An exposed phenylalanine, with two arginines close by in the chain, gives this target site its character: a greasy aromatic patch set in strong positive charge. The target is the transposase C of IS166 homeodomain protein from Planctomycetia, and the sequence shown may be only one domain of it. The binder is a 63-residue minibinder. All structures and binding outcomes here are computed estimates, which only experiments could confirm.

Target sequence: MNEGAASEIAELERELNRLQRSIRLAIEAQLRKFAGRSFGSLAENQQVATSIHALLDRHGLRVRCSECGHPAILRVSPRGGLAKGAFVFDHTIEGRRTFHGGRATMPELRLVSKPARKNSSRKAVG
Starting binder sequence: MTLREIMRLAVKKGLKEKLSDNEIYETAVEIFKKESGKSEKEFEKKYGAEFSKVLDELTLELQ

The phenylalanine is target Phe99, and its arginine neighbors are Arg96 and Arg97. Arg75, Arg79, Ser77, Pro78, Val88, Asp90 and Thr92 lie around them. The starting binder meets this surface with helices 2 and 3. Each step below tests one change against the baseline, meaning the best design so far; a change is carried forward only if it is predicted to do better.

True or false: relative to the baseline, E44D, on binder helix 3, would favor binding to the target.

Result: False; it is predicted to disfavor binding, and the baseline stays. In the baseline, binder Glu44 hydrogen-bonds to target Thr92 and forms a salt bridge with target Arg97. Asp44 has neither, and only skims Gly95, Arg96 and Arg97. Aspartate keeps the negative charge but is shorter, so reach probably matters here.

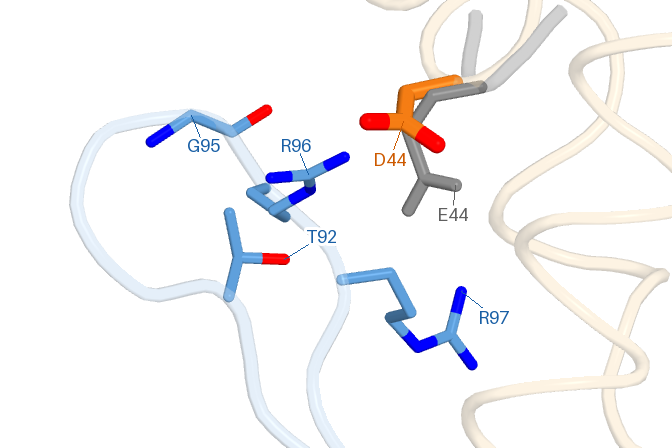
Close-up of E44D, with the old side chain in gray, the new one in orange and target residues Thr92, Gly95, Arg96 and Arg97 in blue. Throughout, dashed lines are the polar contacts of just the one model drawn; a bond that most other predictions lack is treated as absent in the text.

Is the E44Q variant, at the same helix 3 position, predicted to be the better binder here?

Result: Yes, predicted better, and Gln44 joins the baseline. The new side chain keeps the hydrogen bond to target Thr92 but gives up the salt bridge with Arg97. Elsewhere, binder Phe51 now lies against Arg97 and the backbone of Leu19 hydrogen-bonds to Arg79, while Asp21 and Thr59 lose contacts with Arg79. Glutamine is about as long as glutamate but neutral, so length and polarity seem to count for more than charge at this position.

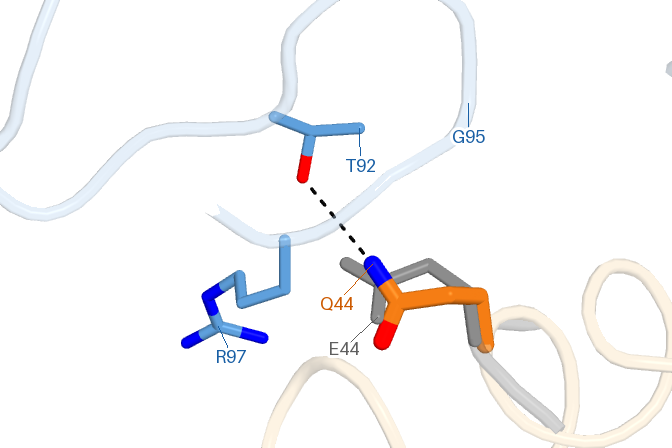
Close-up of E44Q, with target residues Thr92, Gly95 and Arg97.

How would Q44W, again on helix 3, change the binder's engagement with the target?

Result: It is predicted to weaken engagement greatly, so Gln44 stays. The baseline's hydrogen bond to target Thr92 cannot be traced in the variant, because the model gives no placement of the complex that can be trusted. Tryptophan is far bulkier than glutamine, and probably too large for this spot.

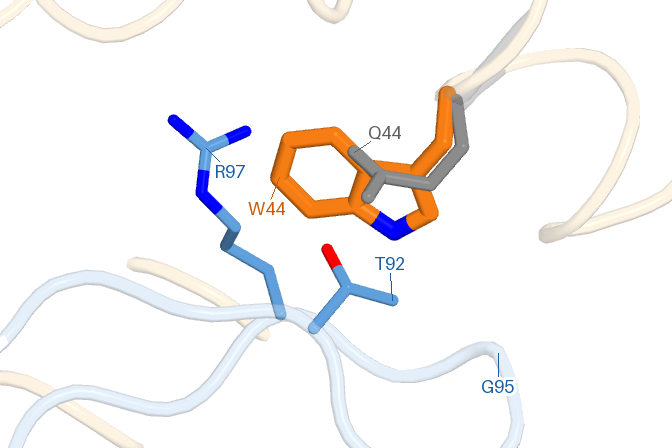
Close-up of Q44W laid onto the earlier design's pose, with target residues Thr92, Gly95 and Arg97.

Explain what S20W, in the loop before binder helix 2, does to the binding of the binder.

Result: It is expected to impair binding severely, and the change is dropped. Ser20 makes only slight contact with target Arg79, whereas Trp20 lies against Arg79, Gly80, Val88 and Gly102. Thr59 also regains a hydrogen bond to Arg79, but the Leu19 backbone loses its own, and Leu60 leaves Pro78. The added contact does not translate into better predicted binding; the large ring may disturb its neighbors.

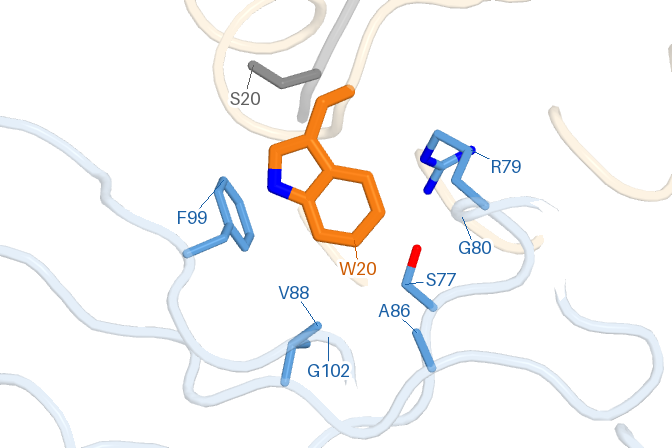
Close-up of S20W, with target residues Ser77, Arg79, Gly80, Ala86, Val88, Phe99 and Gly102.

Can I order S20I, in the same loop, without worrying about losing binding?

Result: No, binding is predicted to drop sharply, and Ser20 remains. It had little contact to lose, just a light touch on target Arg79. The variant's complex is not modelled with confidence, so its contacts cannot be read. Isoleucine is bulkier and nonpolar, and either property might be the problem.

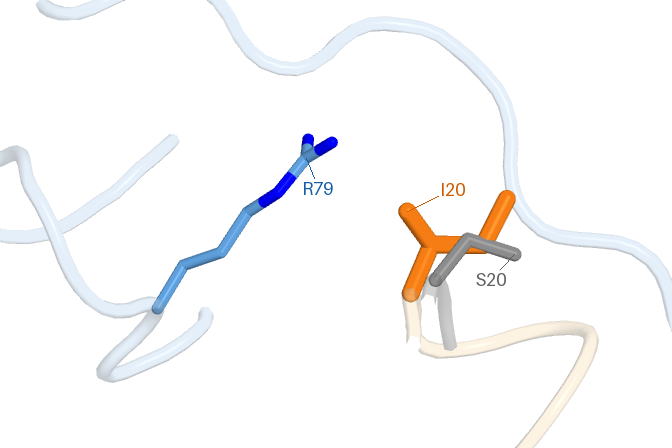
Close-up of S20I, with target residue Arg79.

Tell me whether L19W, one residue earlier in the loop, leaves the binder binding the target better or worse than the baseline.

Result: Worse, by prediction, so Leu19 is kept. The backbone at position 19 hydrogen-bonds to target Arg79 both before and after the change. The listed contacts therefore do not explain the loss.

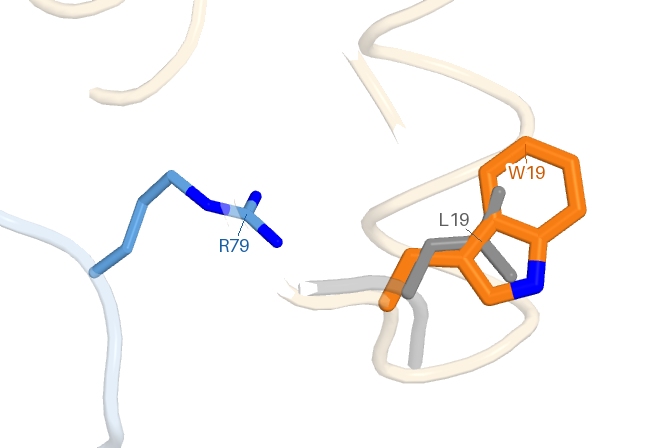
Close-up of L19W, with target residue Arg79.

True or false: relative to the baseline, D21M, near the start of binder helix 2, would favor binding to the target.

Result: True, as a prediction, and Met21 is carried forward. Asp21 forms salt bridges with target Arg75 and Arg79 and touches Phe99. Met21 gives up both salt bridges, keeps Phe99 and adds Ser77 and Val88. Binder Asp56 gains a hydrogen bond to Ser77 and Leu60 reaches Leu42, while the Leu19 backbone, Ile24 and Gln44 each lose a contact. A nonpolar side chain probably suits Val88 and Phe99 better than a charged one.

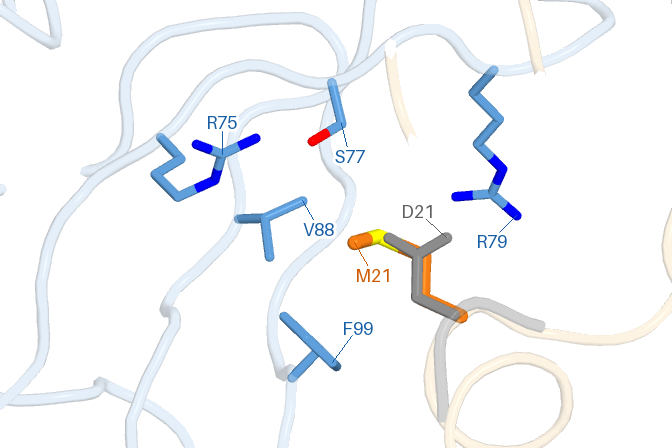
Close-up of D21M, with target residues Arg75, Ser77, Arg79, Val88 and Phe99.

Is the D56L variant, on binder helix 3, predicted to be the better binder here?

Result: No, predicted far worse, and Asp56 stays. In the baseline it hydrogen-bonds to target Ser77 and sits against Ser77 and Pro78. For Leu56 the model yields no dependable complex. Leucine's side chain is nonpolar and cannot replace that hydrogen bond, which may be part of the cost.

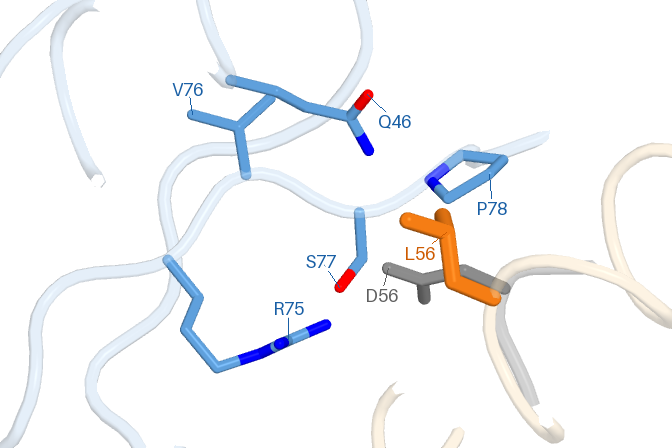
Close-up of D56L laid onto the earlier design's pose, with target residues Gln46, Arg75, Val76, Ser77 and Pro78.

How would D56M, at the same position, change the binder's engagement with the target?

Result: It is predicted to weaken engagement greatly, and the baseline is unchanged. The same contacts with target Ser77 and Pro78 are at stake, and again the complex is not placed reliably. Methionine is more flexible than leucine but also lacks aspartate's charge, so a polar, acidic group seems to be needed here.

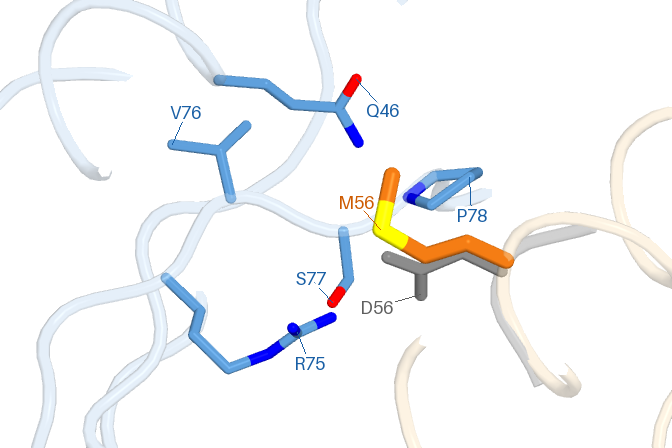
Close-up of D56M laid onto the earlier design's pose, with target residues Gln46, Arg75, Val76, Ser77 and Pro78.

Explain what E26P, on binder helix 2, does to the binding of the binder.

Result: It is expected to impair binding severely, so Glu26 is retained. Glu26 forms a salt bridge with target Arg96, which proline, having no charge, cannot make. No trustworthy complex is predicted for the variant. Proline also tends to disrupt helices, so the lost charge may not be the only cause.

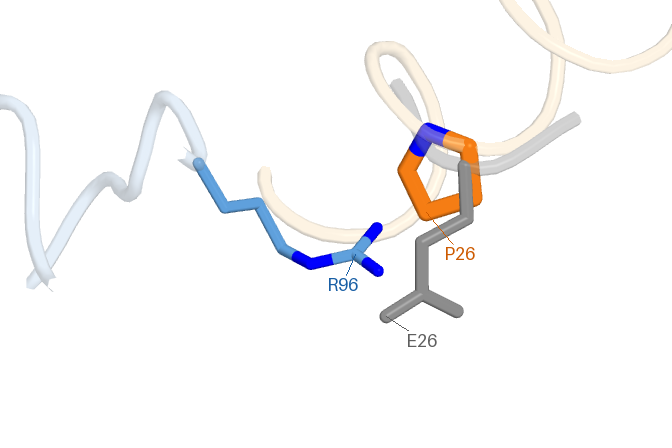
Close-up of E26P, with target residue Arg96.

Can I order G48L, on binder helix 3, without worrying about losing binding?

Result: No, binding is predicted to fall steeply, and Gly48 stays. Its backbone hydrogen-bonds to target Arg97 in the baseline. With Leu48 the model finds no convincing arrangement of the two chains. Glycine has no side chain, so leucine's bulk is a likely obstacle.

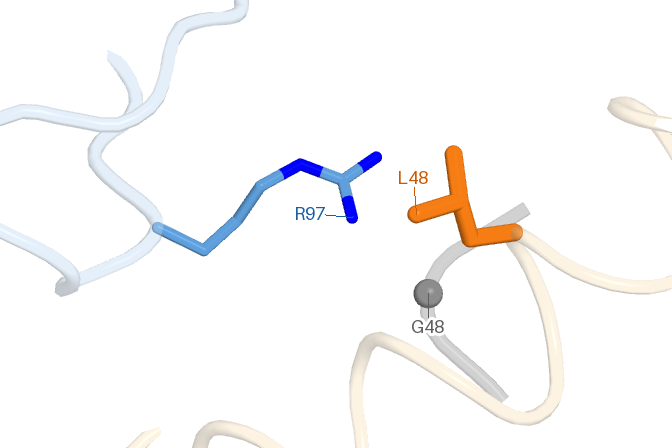
Close-up of G48L laid onto the earlier design's pose, with target residue Arg97.

Tell me whether S52Q, also on helix 3, leaves the binder binding the target better or worse than the baseline.

Result: Worse, by prediction, and Ser52 is kept. Ser52 hydrogen-bonds to target Asp90 and Arg97 and touches Arg75. Gln52 still touches Arg75 but exchanges those two hydrogen bonds for one to Ser77. Tyr25 gains Phe99, while Met21 loses Ser77. The longer side chain is polar too, but probably too long to keep serine's partners.

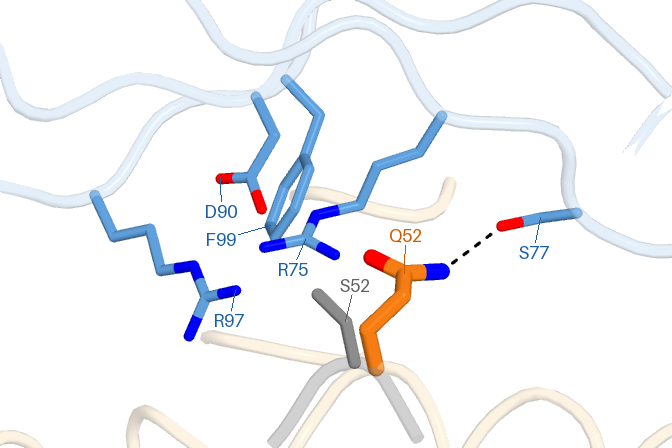
Close-up of S52Q, with target residues Arg75, Ser77, Asp90, Arg97 and Phe99.

True or false: relative to the baseline, M21I, on binder helix 2, would favor binding to the target.

Result: False; binding is predicted to be about the same, and Met21 stays. Ile21 touches the same target residues as Met21: Ser77, Val88 and Phe99. The binder's pose shifts, however, bringing Val11 and Leu15 to Pro78 and Leu15 to Arg79, while Asp56 loses Ser77 and Pro78. Both side chains are nonpolar, which probably explains why either is tolerated.

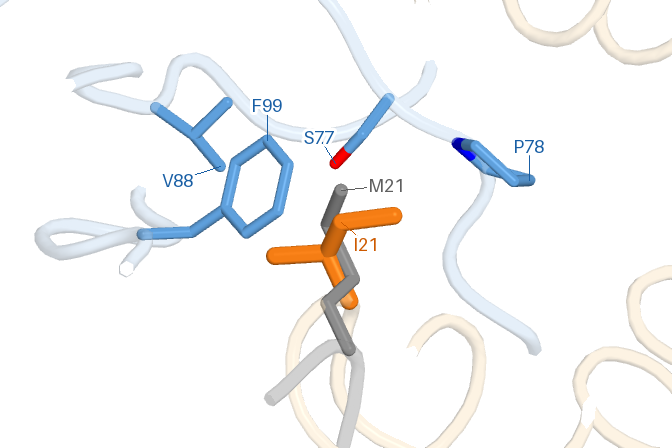
Close-up of M21I, with target residues Ser77, Pro78, Val88 and Phe99.

Is the E40Q variant, on binder helix 3, predicted to be the better binder here?

Result: Yes, predicted better, and Gln40 joins the baseline. Glu40 forms a salt bridge with target Arg96. Gln40 replaces it with hydrogen bonds to Arg96 and to the backbone of Gly95, and also rests against Arg96. Tyr25 now reaches Arg96 and Gln44 meets Gly95, though Ser52 loses its hydrogen bond to Arg97. A neutral amide can still hydrogen-bond, which may serve this spot better than charge alone.

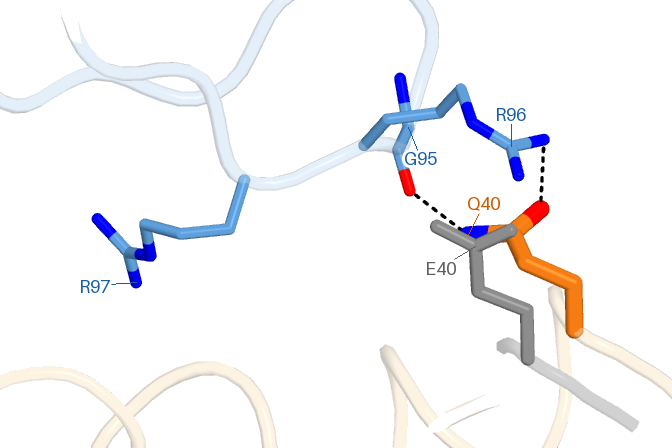
Close-up of E40Q, with target residues Gly95, Arg96 and Arg97.

How would K18P, in the loop before binder helix 2, change the binder's engagement with the target?

Result: It is predicted to weaken engagement, so Lys18 remains. Neither Lys18 nor Pro18 has a lasting contact with the target. What disappears is Asp56's contact with target Ser77, including the hydrogen bond. Proline is rigid, so the effect may come indirectly, through the binder's own shape.

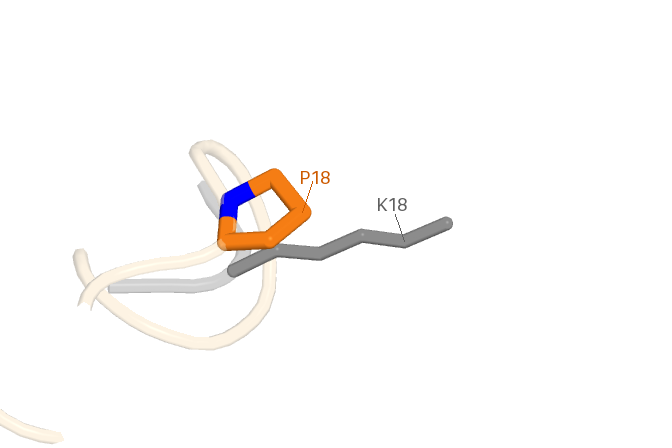
Close-up of K18P, with no target residue near enough to be drawn.

Explain what Y25I, on binder helix 2, does to the binding of the binder.

Result: It is expected to impair binding severely, and Tyr25 is kept. Tyr25 lies against target Arg96 and Arg97; Ile25 keeps Arg97, loses Arg96 and gains Phe99. Ser52 regains a hydrogen bond to Arg97, but Met21 loses Ser77, and Gln40 and Gln44 lose Gly95. An aromatic ring can stack on arginine in a way isoleucine cannot, which may account for much of the drop.

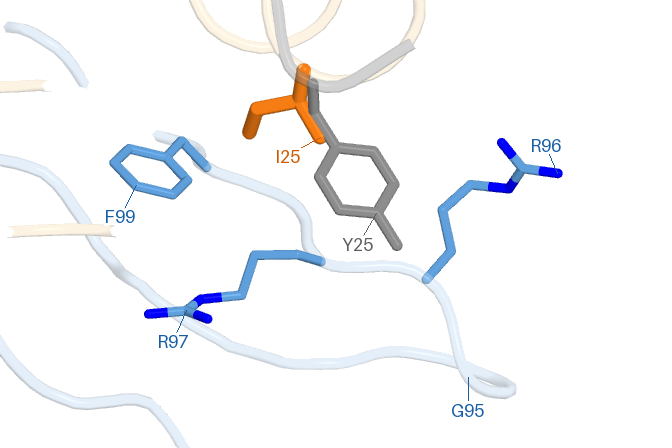
Close-up of Y25I, with target residues Gly95, Arg96, Arg97 and Phe99.

Can I order G48S, on binder helix 3, without worrying about losing binding?

Result: Yes, binding is predicted to hold about steady, though with no gain, so Gly48 stays in the baseline. Ser48 loses the backbone hydrogen bond to target Arg97. The pose shifts too: Val11 and Leu15 reach Pro78 and Leu15 reaches Arg79, while Tyr25 and Gln40 lose contacts around Arg96 and Gly95. Serine is small, which probably explains why it is tolerated where leucine is not.

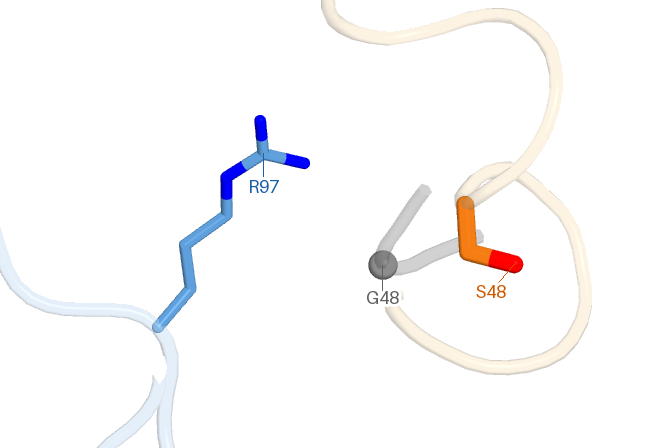
Close-up of G48S, with target residue Arg97.

The best design overall is the baseline after E40Q. It carries D21M, E40Q and E44Q, and is predicted to bind far better than the starting design.

Final binder sequence: MTLREIMRLAVKKGLKEKLSMNEIYETAVEIFKKESGKSQKEFQKKYGAEFSKVLDELTLELQ

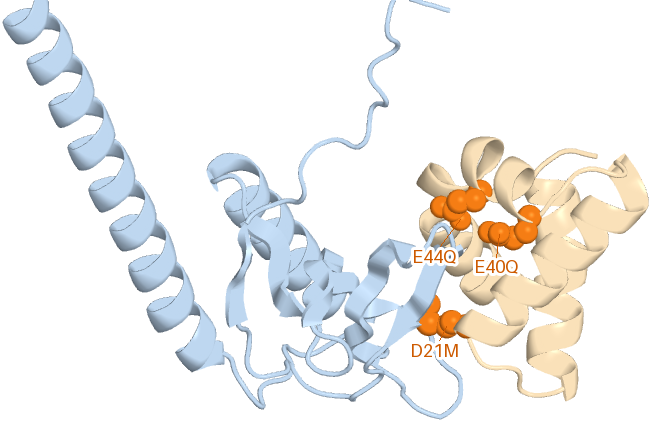
The whole final complex, with the target in pale blue, the binder in pale orange and the side chains that differ from the start as orange spheres.

What does this target want from a binder? The predictions favor a nonpolar side chain at position 21, against Val88 and Phe99, where methionine and isoleucine come out about equal. Around the arginines they favor a mixture rather than acids everywhere: neutral glutamines at 40 and 44, the aromatic Tyr25 against Arg96 and Arg97, and Glu26 paired with Arg96. Position 26 was tested only with proline, so the value of its charge is not isolated. Asp56 is best left acidic, facing Ser77, Pro78 and Arg75, since both nonpolar replacements fare far worse. Ser52 is best kept short and polar, near Arg75 and Asp90. Position 48 should stay small, and bulk is best avoided at 20 and 44 as well. In the loop before helix 2, Lys18 and Leu19 are also safer unchanged, although the contacts give little reason why.